Interviewer: What is the target, and what are we starting from?

Designer: The target is a heme-binding protein from the Terrabacteria group, and the sequence may be just one domain of it. The binder is a nanobody, a single antibody domain. Both chains are numbered sequentially from their first residue, so the binder's numbers don't follow an antibody scheme.

Target sequence: MQSGDRSTILLEEAQAVIQAAMEKAREIGQPMNVAVVDNGRDLKAFARMEDAWLGSINIAVDKAFTSASFLMPTQELAEMTQPGQPLYGLETTNEGRVINFAGGIPLMRGEEVAGAVGVSGGTVDQDQEVAEAGAAAF

Starting binder sequence: QVQLVESGGGLVQAGGSLRLSCAASGITSRINSMAWYRQDPGKQRALVARIFRSGITYYDDSVKGRFTISRDNAKNTVHLQMNSLKPEDTAVYYCNARGPIPPDDYWGQGTQVTVSS

Folding the sequences together gives this model.
């Protein structure tokens, strides 16, 4: 897609999202990985806080990827992807990058997704709280 | 059949408040989000606010701090509390409910909001 559609997130905006997320992470005492992708699902910016769990680096990126891909917070996918639900198995698509638990949030400009933020490093509730703080700066 | 019915519109003076309500019936368990849109004469519908089942909300910049969207998941209802109303808020407001994948949209018939100066 054309980057000139003006809906995609700018670097300065992504950095503001990351800073706000890290501020919340410091407030709650939980080091985090924070990723922002653009509206094409490509990584725009990333920060790893000191002592953040290394196993969640790719999880943070893929939460952002997922939110931009499905135009919804990753938390919304949790119920739909349980055993017996119609989208069970969704997490095996997109080369295994779909994350179906909390911590990813689309960054909206009007009706359009400009990008998404993904946060991982704590409990899913902590991840979501930090992601919400980041998204609020957009 | 899914039906969305709006209520709460009307005429109000600038600076006043209105609370829009929308009740959805015939709904299965697959409504991911509910929203309010507005339509001005000759324009396409524009998003005012959206709320997901999780409670995550989005607002158009022109209404942030003045409007609050909320939903009652048990009743499949969505509300828009409209405070500090301005004449430019005058429009027909539509309730939207959106399914998950694919994101099928359901629409109400609209309710008029008129803000007099």

Interviewer: Where on the target does the binder sit?

Designer: In the starting model it covers a patch that is part greasy, part acidic. Target residues Phe70, Met72, Pro73, Met80, Leu87, Pro106 and Met108 give it nonpolar surface, while Glu76, Glu79 and Glu111 bring negative charge. The binder's second and third loops, CDR2 and CDR3, do most of the touching, helped by framework residues Tyr37 and Leu47 against Glu111. Structures and binding effects alike are computed here; nothing has been measured in a laboratory.

Interviewer: Begin with Arg50→Asp, in CDR2. What happens?

Designer: The swap is disfavored by the calculation, so the starting design remains the current lead. Arg50 forms a salt bridge with the target's Glu111. Asp reverses the charge, which probably sets negative against negative. The model finds no reliable placement for the new side chain.

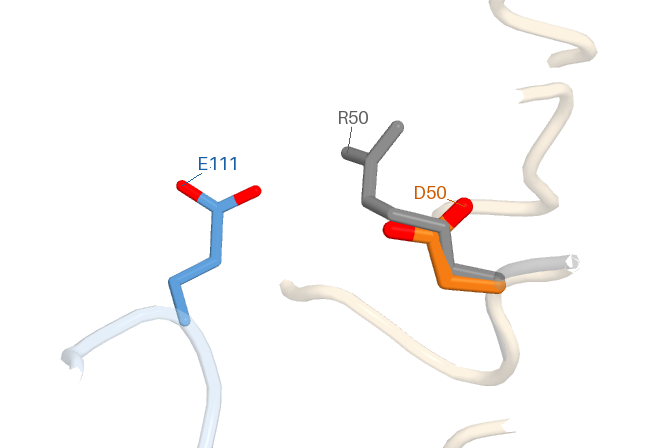
Arg50→Asp laid onto the earlier design's pose, with the old side chain gray, the new one orange and the target's Glu111 blue. In every panel, a dashed line is a polar contact in that particular model; the description keeps to bonds found in a majority of the models.

Interviewer: Next is Ile101→Tyr, in CDR3.

Designer: This variant underperforms in silico, and Ile101 stays. Ile101 rests against Phe70 and Leu87 of the target, an all-nonpolar contact. Tyr is bulkier and carries a polar hydroxyl, which may suit that spot poorly, though its predicted position is too uncertain to read.

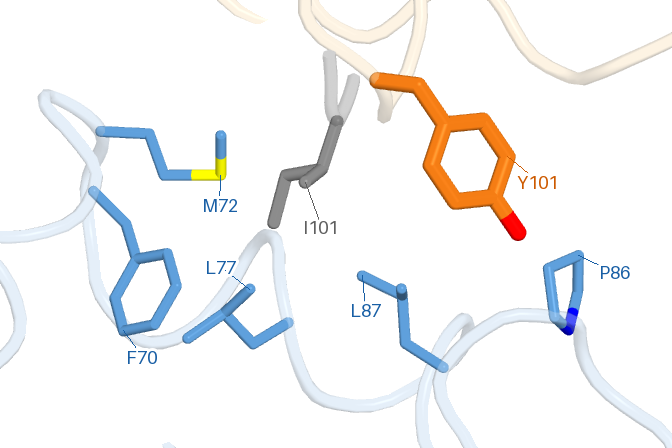
Ile101→Tyr beside the target's Phe70, Met72, Leu77, Pro86 and Leu87.

Interviewer: Now three together: Arg30→Lys/Phe52→Ser/Pro100→Met, one in each CDR.

Designer: The calculation disfavors the trio, and none of it is carried forward. Arg30 has no lasting contact with the target. Phe52 covers Met72, Pro73 and Glu76, and Pro100 sits against Met80. Ser is small and polar, so lost nonpolar cover at 52 is a plausible factor, but the three swaps can't be separated here.

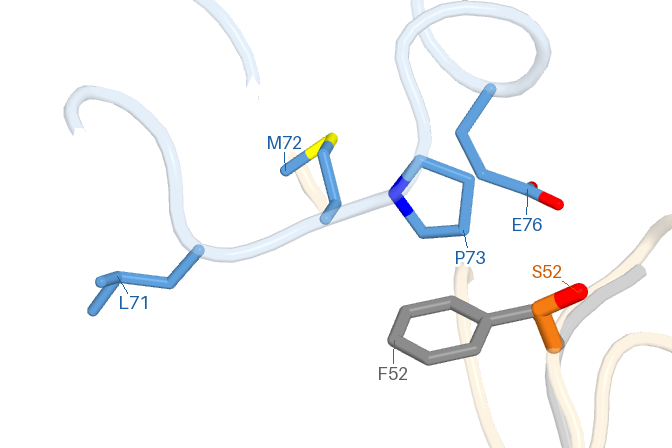
Phe52→Ser laid onto the earlier design's pose, near the target's Leu71, Met72, Pro73 and Glu76.

Interviewer: What about Phe52→Trp, in CDR2?

Designer: It outperforms the starting design in silico and becomes the current lead. Trp52 keeps all three of Phe52's neighbors, Met72, Pro73 and Glu76. Its larger aromatic surface may cover them better. Elsewhere, the backbone of Arg53 gains a hydrogen bond to Glu76, while the side chain of Tyr58 loses one to the backbone of Pro106.

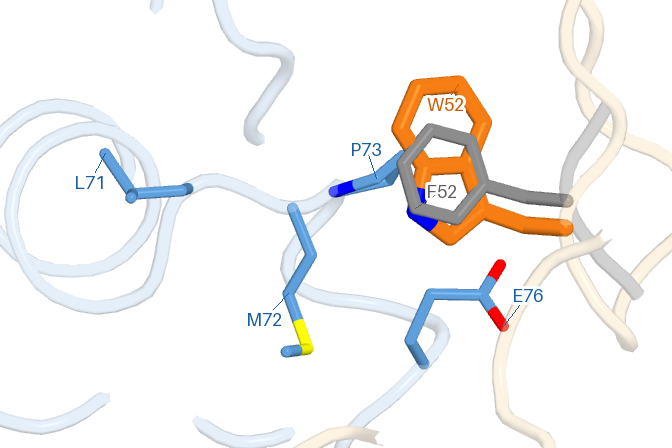
Phe52→Trp with the target's Leu71, Met72, Pro73 and Glu76.

Interviewer: With Trp52 in place, try Pro100→Val, in CDR3.

Designer: The calculation puts it level with the current lead, so Pro100 stays for now. Both residues pack against the target's Met80. Both are compact and nonpolar, which probably explains why the exchange matters so little.

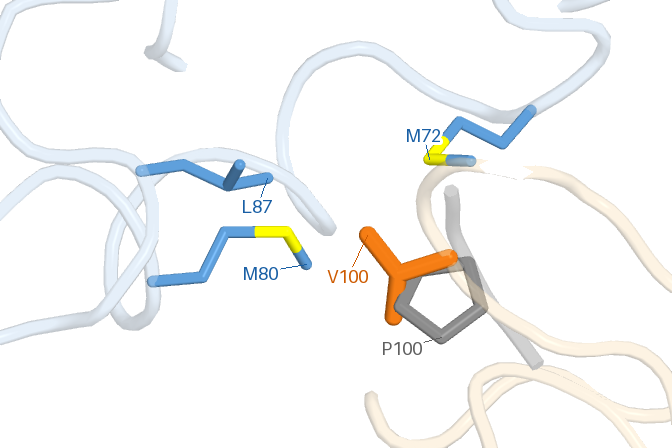
Pro100→Val near the target's Met72, Met80 and Leu87.

Interviewer: And Asn32→Ser, in CDR1?

Designer: Again there is no real difference in silico, and Asn32 is kept. Asn32 only grazes Met72, Glu76 and Met80; Ser32 grazes Glu76 alone. With such light contact, there is probably little to lose.

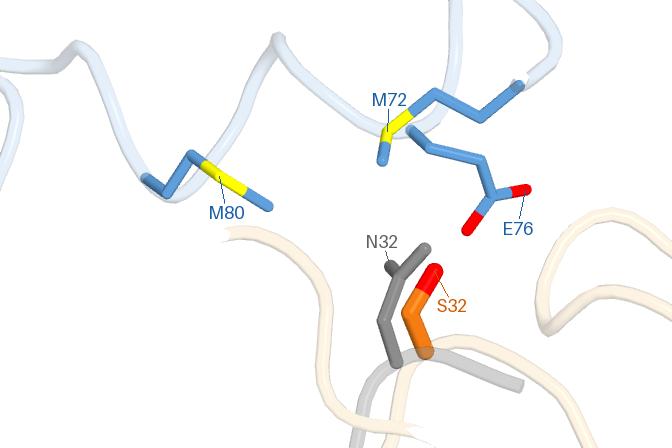
Asn32→Ser near the target's Met72, Glu76 and Met80.

Interviewer: Tyr58→Phe removes one hydroxyl from CDR2. Does that count?

Designer: Hardly: the variant performs about as well as the current lead in silico, and Tyr58 stays. In the lead, Tyr58 packs on Met108 without a hydrogen bond to the target. Phe58 packs on Met108 and also Gly110. The aromatic ring is common to both, and seems to be enough here.

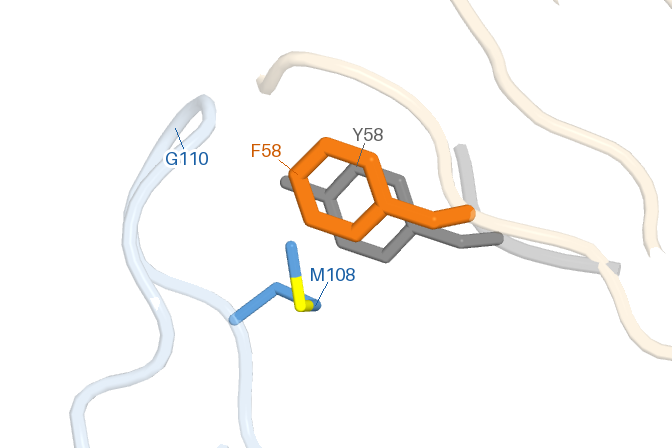
Tyr58→Phe beside the target's Met108 and Gly110.

Interviewer: Arg98→Asn, in CDR3?

Designer: That one underperforms in silico, so Arg98 remains. Arg98 makes only light contact with the target's Glu111, and Asn98 makes no steady contact at all. Losing a positive charge close to an acidic residue is a reasonable explanation.

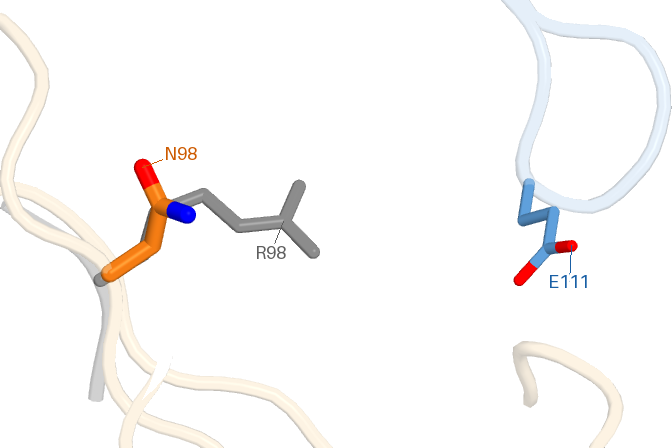
Arg98→Asn near the target's Glu111.

Interviewer: Back to position 52, with Trp52→Tyr.

Designer: It is strongly disfavored by the calculation, and Trp52 stays. Trp52 lies over Met72, Pro73 and Glu76. Tyr is aromatic too, so a ring alone evidently isn't sufficient; its smaller, more polar side chain may cover this surface less well. Where Tyr52 would sit is unclear in the model.

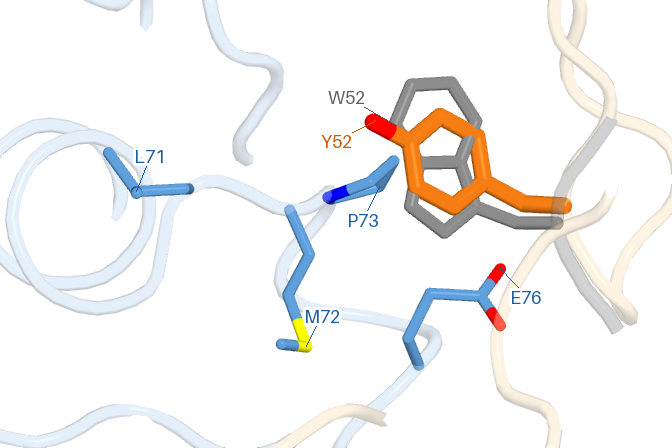
Trp52→Tyr with the target's Leu71, Met72, Pro73 and Glu76.

Interviewer: Ser54→Asn, in CDR2, keeps a polar side chain. How does it do?

Designer: It falls far behind the current lead in silico, and Ser54 is retained. Ser54 packs on Gln75 and bonds to Glu76 twice, once through its backbone and once through its side chain. Asn is also polar, so its larger size is the likelier problem, although the model can't place it dependably.

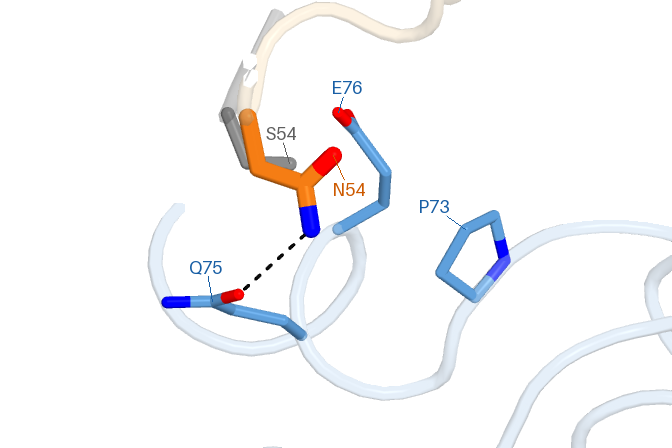
Ser54→Asn near the target's Pro73, Gln75 and Glu76.

Interviewer: Another group: Asn32→His/Arg53→Tyr/Tyr58→Ile.

Designer: The combination is disfavored by the calculation, so all three original residues stay. Yet many contacts survive. His32 packs on Met72 and Glu76, the backbone of Tyr53 keeps its hydrogen bond to Glu76, and Ile58 still packs on Met108. The binder's Lys64 even gains a hydrogen bond to the backbone of Phe138, while Leu47 loses its contact with Glu111. These changes don't clearly account for the result, and no single swap can be blamed.

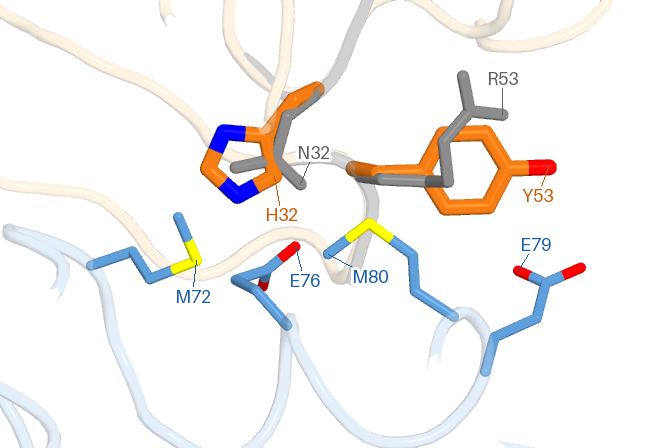
Asn32→His and Arg53→Tyr near the target's Met72, Glu76, Glu79 and Met80.

Interviewer: Then Ser54→Asn/Tyr58→Gly/Ile101→Val.

Designer: The trio underperforms by a wide margin in silico, and nothing is carried over. Ser54→Asn does comparable damage by itself, so it may account for much of this. The model settles none of the three new side chains, which leaves the effects of Gly58 and Val101 unknown.

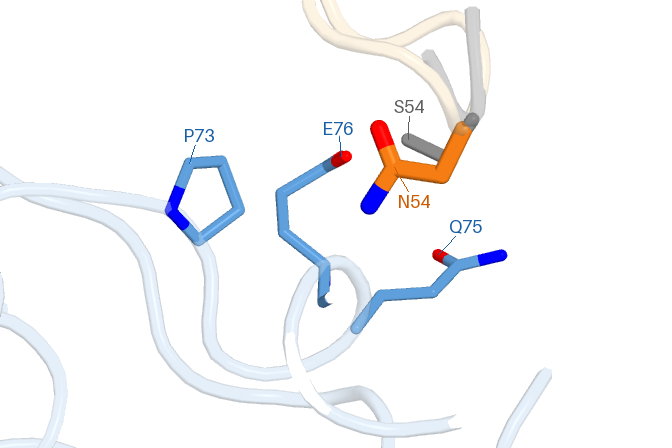
Ser54→Asn, from the three-swap variant, laid onto the earlier design's pose near the target's Pro73, Gln75 and Glu76.

Interviewer: Ser54→Tyr puts a large aromatic at that same position.

Designer: The calculation strongly disfavors it, and Ser54 stays. The contacts at stake are again Gln75 and the paired hydrogen bonds to Glu76. Tyr is much bulkier than Ser, so crowding is a fair inference, in line with the Asn result. Its own placement is not trustworthy.

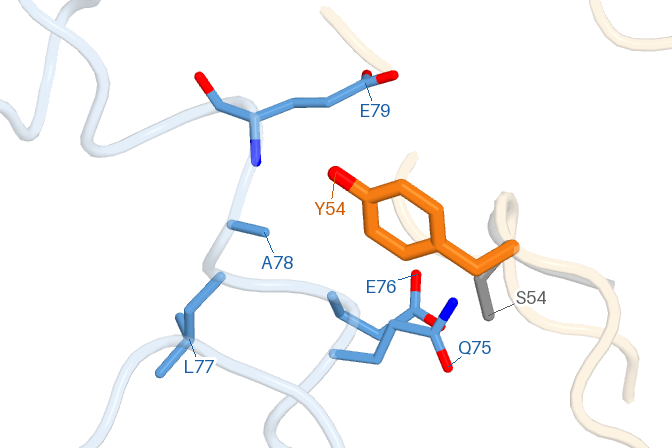
Ser54→Tyr laid onto the earlier design's pose, near the target's Gln75, Glu76, Leu77, Ala78 and Glu79.

Interviewer: What does Arg98→Pro do?

Designer: It trails the current lead badly in silico, so Arg98 is kept. Pro, like Asn, gives up the positive charge near Glu111, which probably hurts. That doesn't explain why Pro fares worse than Asn, and the uncertain model offers no further clue.

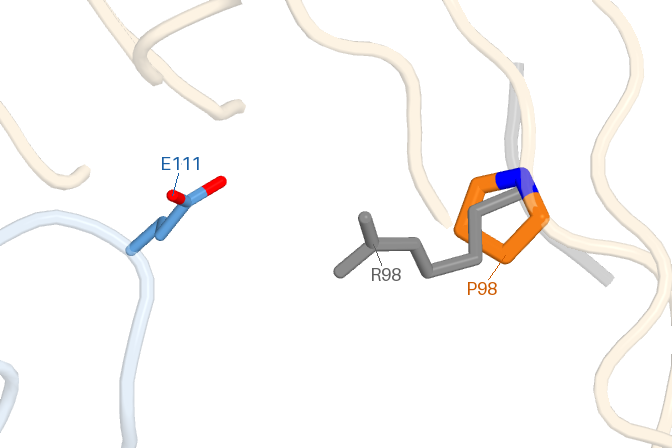
Arg98→Pro near the target's Glu111.

Interviewer: Asn32→Ser returns, now as Asn32→Ser/Ile56→Lys/Ile101→Leu.

Designer: This variant is heavily disfavored by the calculation, and the lead is unchanged. Asn32→Ser is neutral alone, so suspicion falls on the other two. Ile56 packs on Pro73 and Gln75, where a charged Lys may fit poorly; Ile101 packs on Phe70 and Leu87. Neither swap is isolated, and the model gives no dependable view of the new side chains.

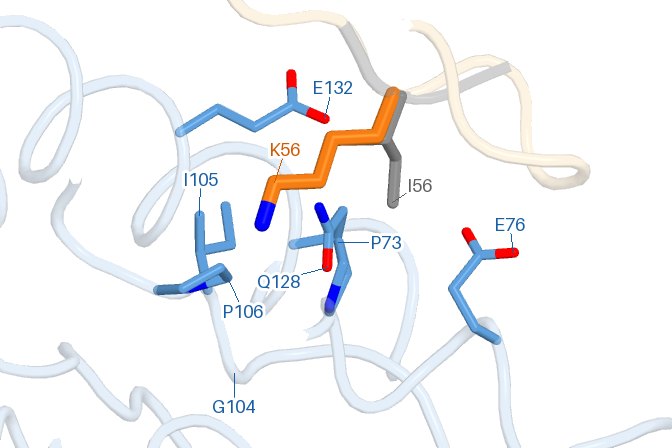
Ile56→Lys, from the three-swap variant, laid onto the earlier design's pose near the target's Pro73, Glu76, Gly104, Ile105, Pro106, Gln128 and Glu132.

Interviewer: Ile56→Gly, on its own?

Designer: It underperforms severely in silico, so Ile56 remains. Gly has no side chain to replace Ile56's packing on Pro73 and Gln75. That missing bulk is the probable cause, though the variant's pose is itself in doubt.

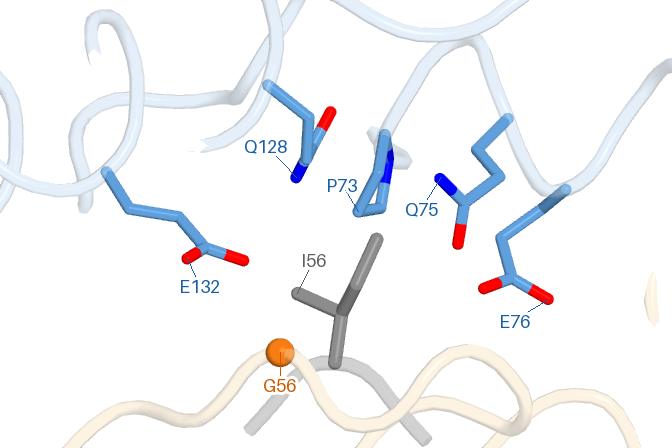
Ile56→Gly near the target's Pro73, Gln75, Glu76, Gln128 and Glu132.

Interviewer: And Ile101→Arg?

Designer: The calculation disfavors this strongly, and Ile101 stays. Its neighbors, Phe70 and Leu87, are both nonpolar. They offer nothing to balance a positive charge, which likely makes Arg a poor match. No reliable position emerges for it.

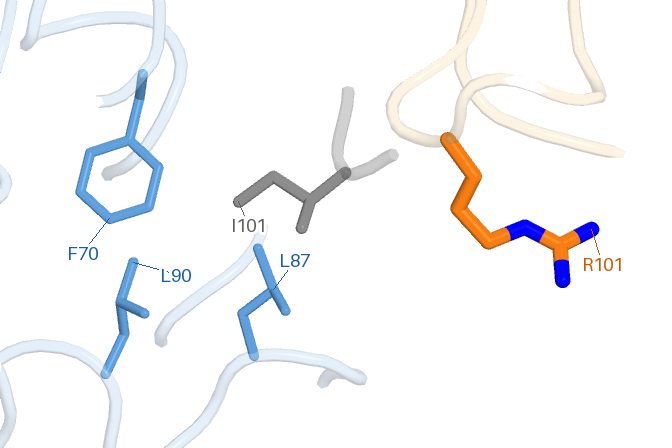
Ile101→Arg near the target's Phe70, Leu87 and Leu90.

Interviewer: Now Asn32→Ser/Ile56→Tyr/Pro100→Val, spanning all three CDRs.

Designer: It outperforms the current lead by a large margin in silico, and all three swaps are carried forward. Tyr56 gives up Gln75 but packs on Pro73, Ile105 and Glu132. Val100 touches Met72 as well as Met80, while Ser32 still only skims Met72 and Glu76. Arg98 now forms a salt bridge with Glu111, and Trp52 loses Met72. Ser32 and Val100 are neutral alone, so Tyr56, with its larger aromatic side chain, is the leading suspect. It isn't tested alone, however, and the three may work together.

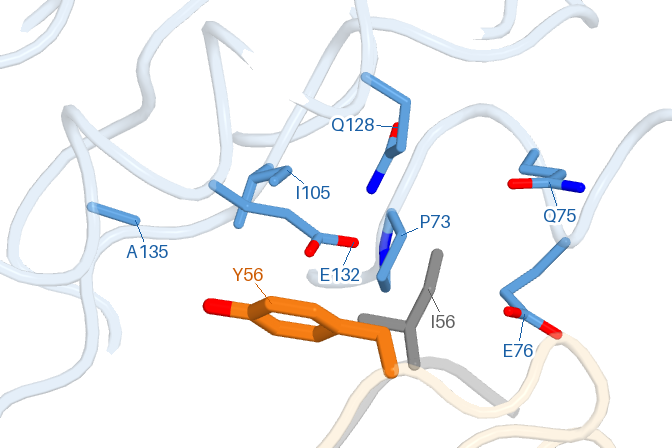
Ile56→Tyr with the target's Pro73, Gln75, Glu76, Ile105, Gln128, Glu132 and Ala135.

Interviewer: So which design is best overall?

Designer: This one, carrying Asn32→Ser/Phe52→Trp/Ile56→Tyr/Pro100→Val. It is far ahead of the starting design in silico, but its modelled interface deserves only moderate confidence.

Final binder sequence: QVQLVESGGGLVQAGGSLRLSCAASGITSRISSMAWYRQDPGKQRALVARIWRSGYTYYDDSVKGRFTISRDNAKNTVHLQMNSLKPEDTAVYYCNARGVIPPDDYWGQGTQVTVSS

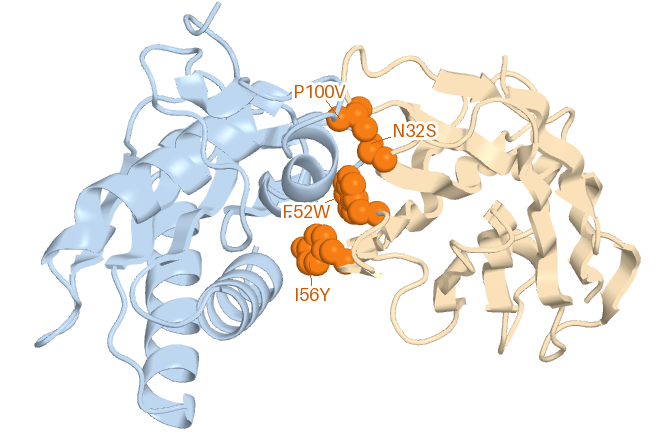
The whole final complex, with the target pale blue, the binder pale orange and the side chains that differ from the start shown as orange spheres.

Interviewer: What does this target want from a binder?

Designer: The predictions favor a broad aromatic at 52, where Trp does better than Phe and much better than Tyr, over Pro73 and Glu76. They favor a small Ser at 54, beside Gln75 and Glu76; both larger replacements do badly. Position 56 needs a side chain with some bulk. Tyr looks promising there, reaching Pro73, Ile105 and Glu132, but its benefit is seen only in company.

At 101, keep Ile against Phe70, Leu87 and Leu90. Tyr and Arg are disfavored, while Val and Leu are tried only within groups. At 100, Pro and Val do equally well alone against Met80.

Near Glu111, keep positive charge. Arg98 makes the salt bridge in the final model, and losing it is disfavored. Arg50 no longer shows that contact there, but an acid at 50 is still a poor bet. At 58, either Tyr or Phe serves beside Met108, and at 32, Asn and Ser are interchangeable when swapped alone.

Above all, avoid negative charge facing Glu111, extra bulk at 54, an empty position 56 and a charged side chain at 101.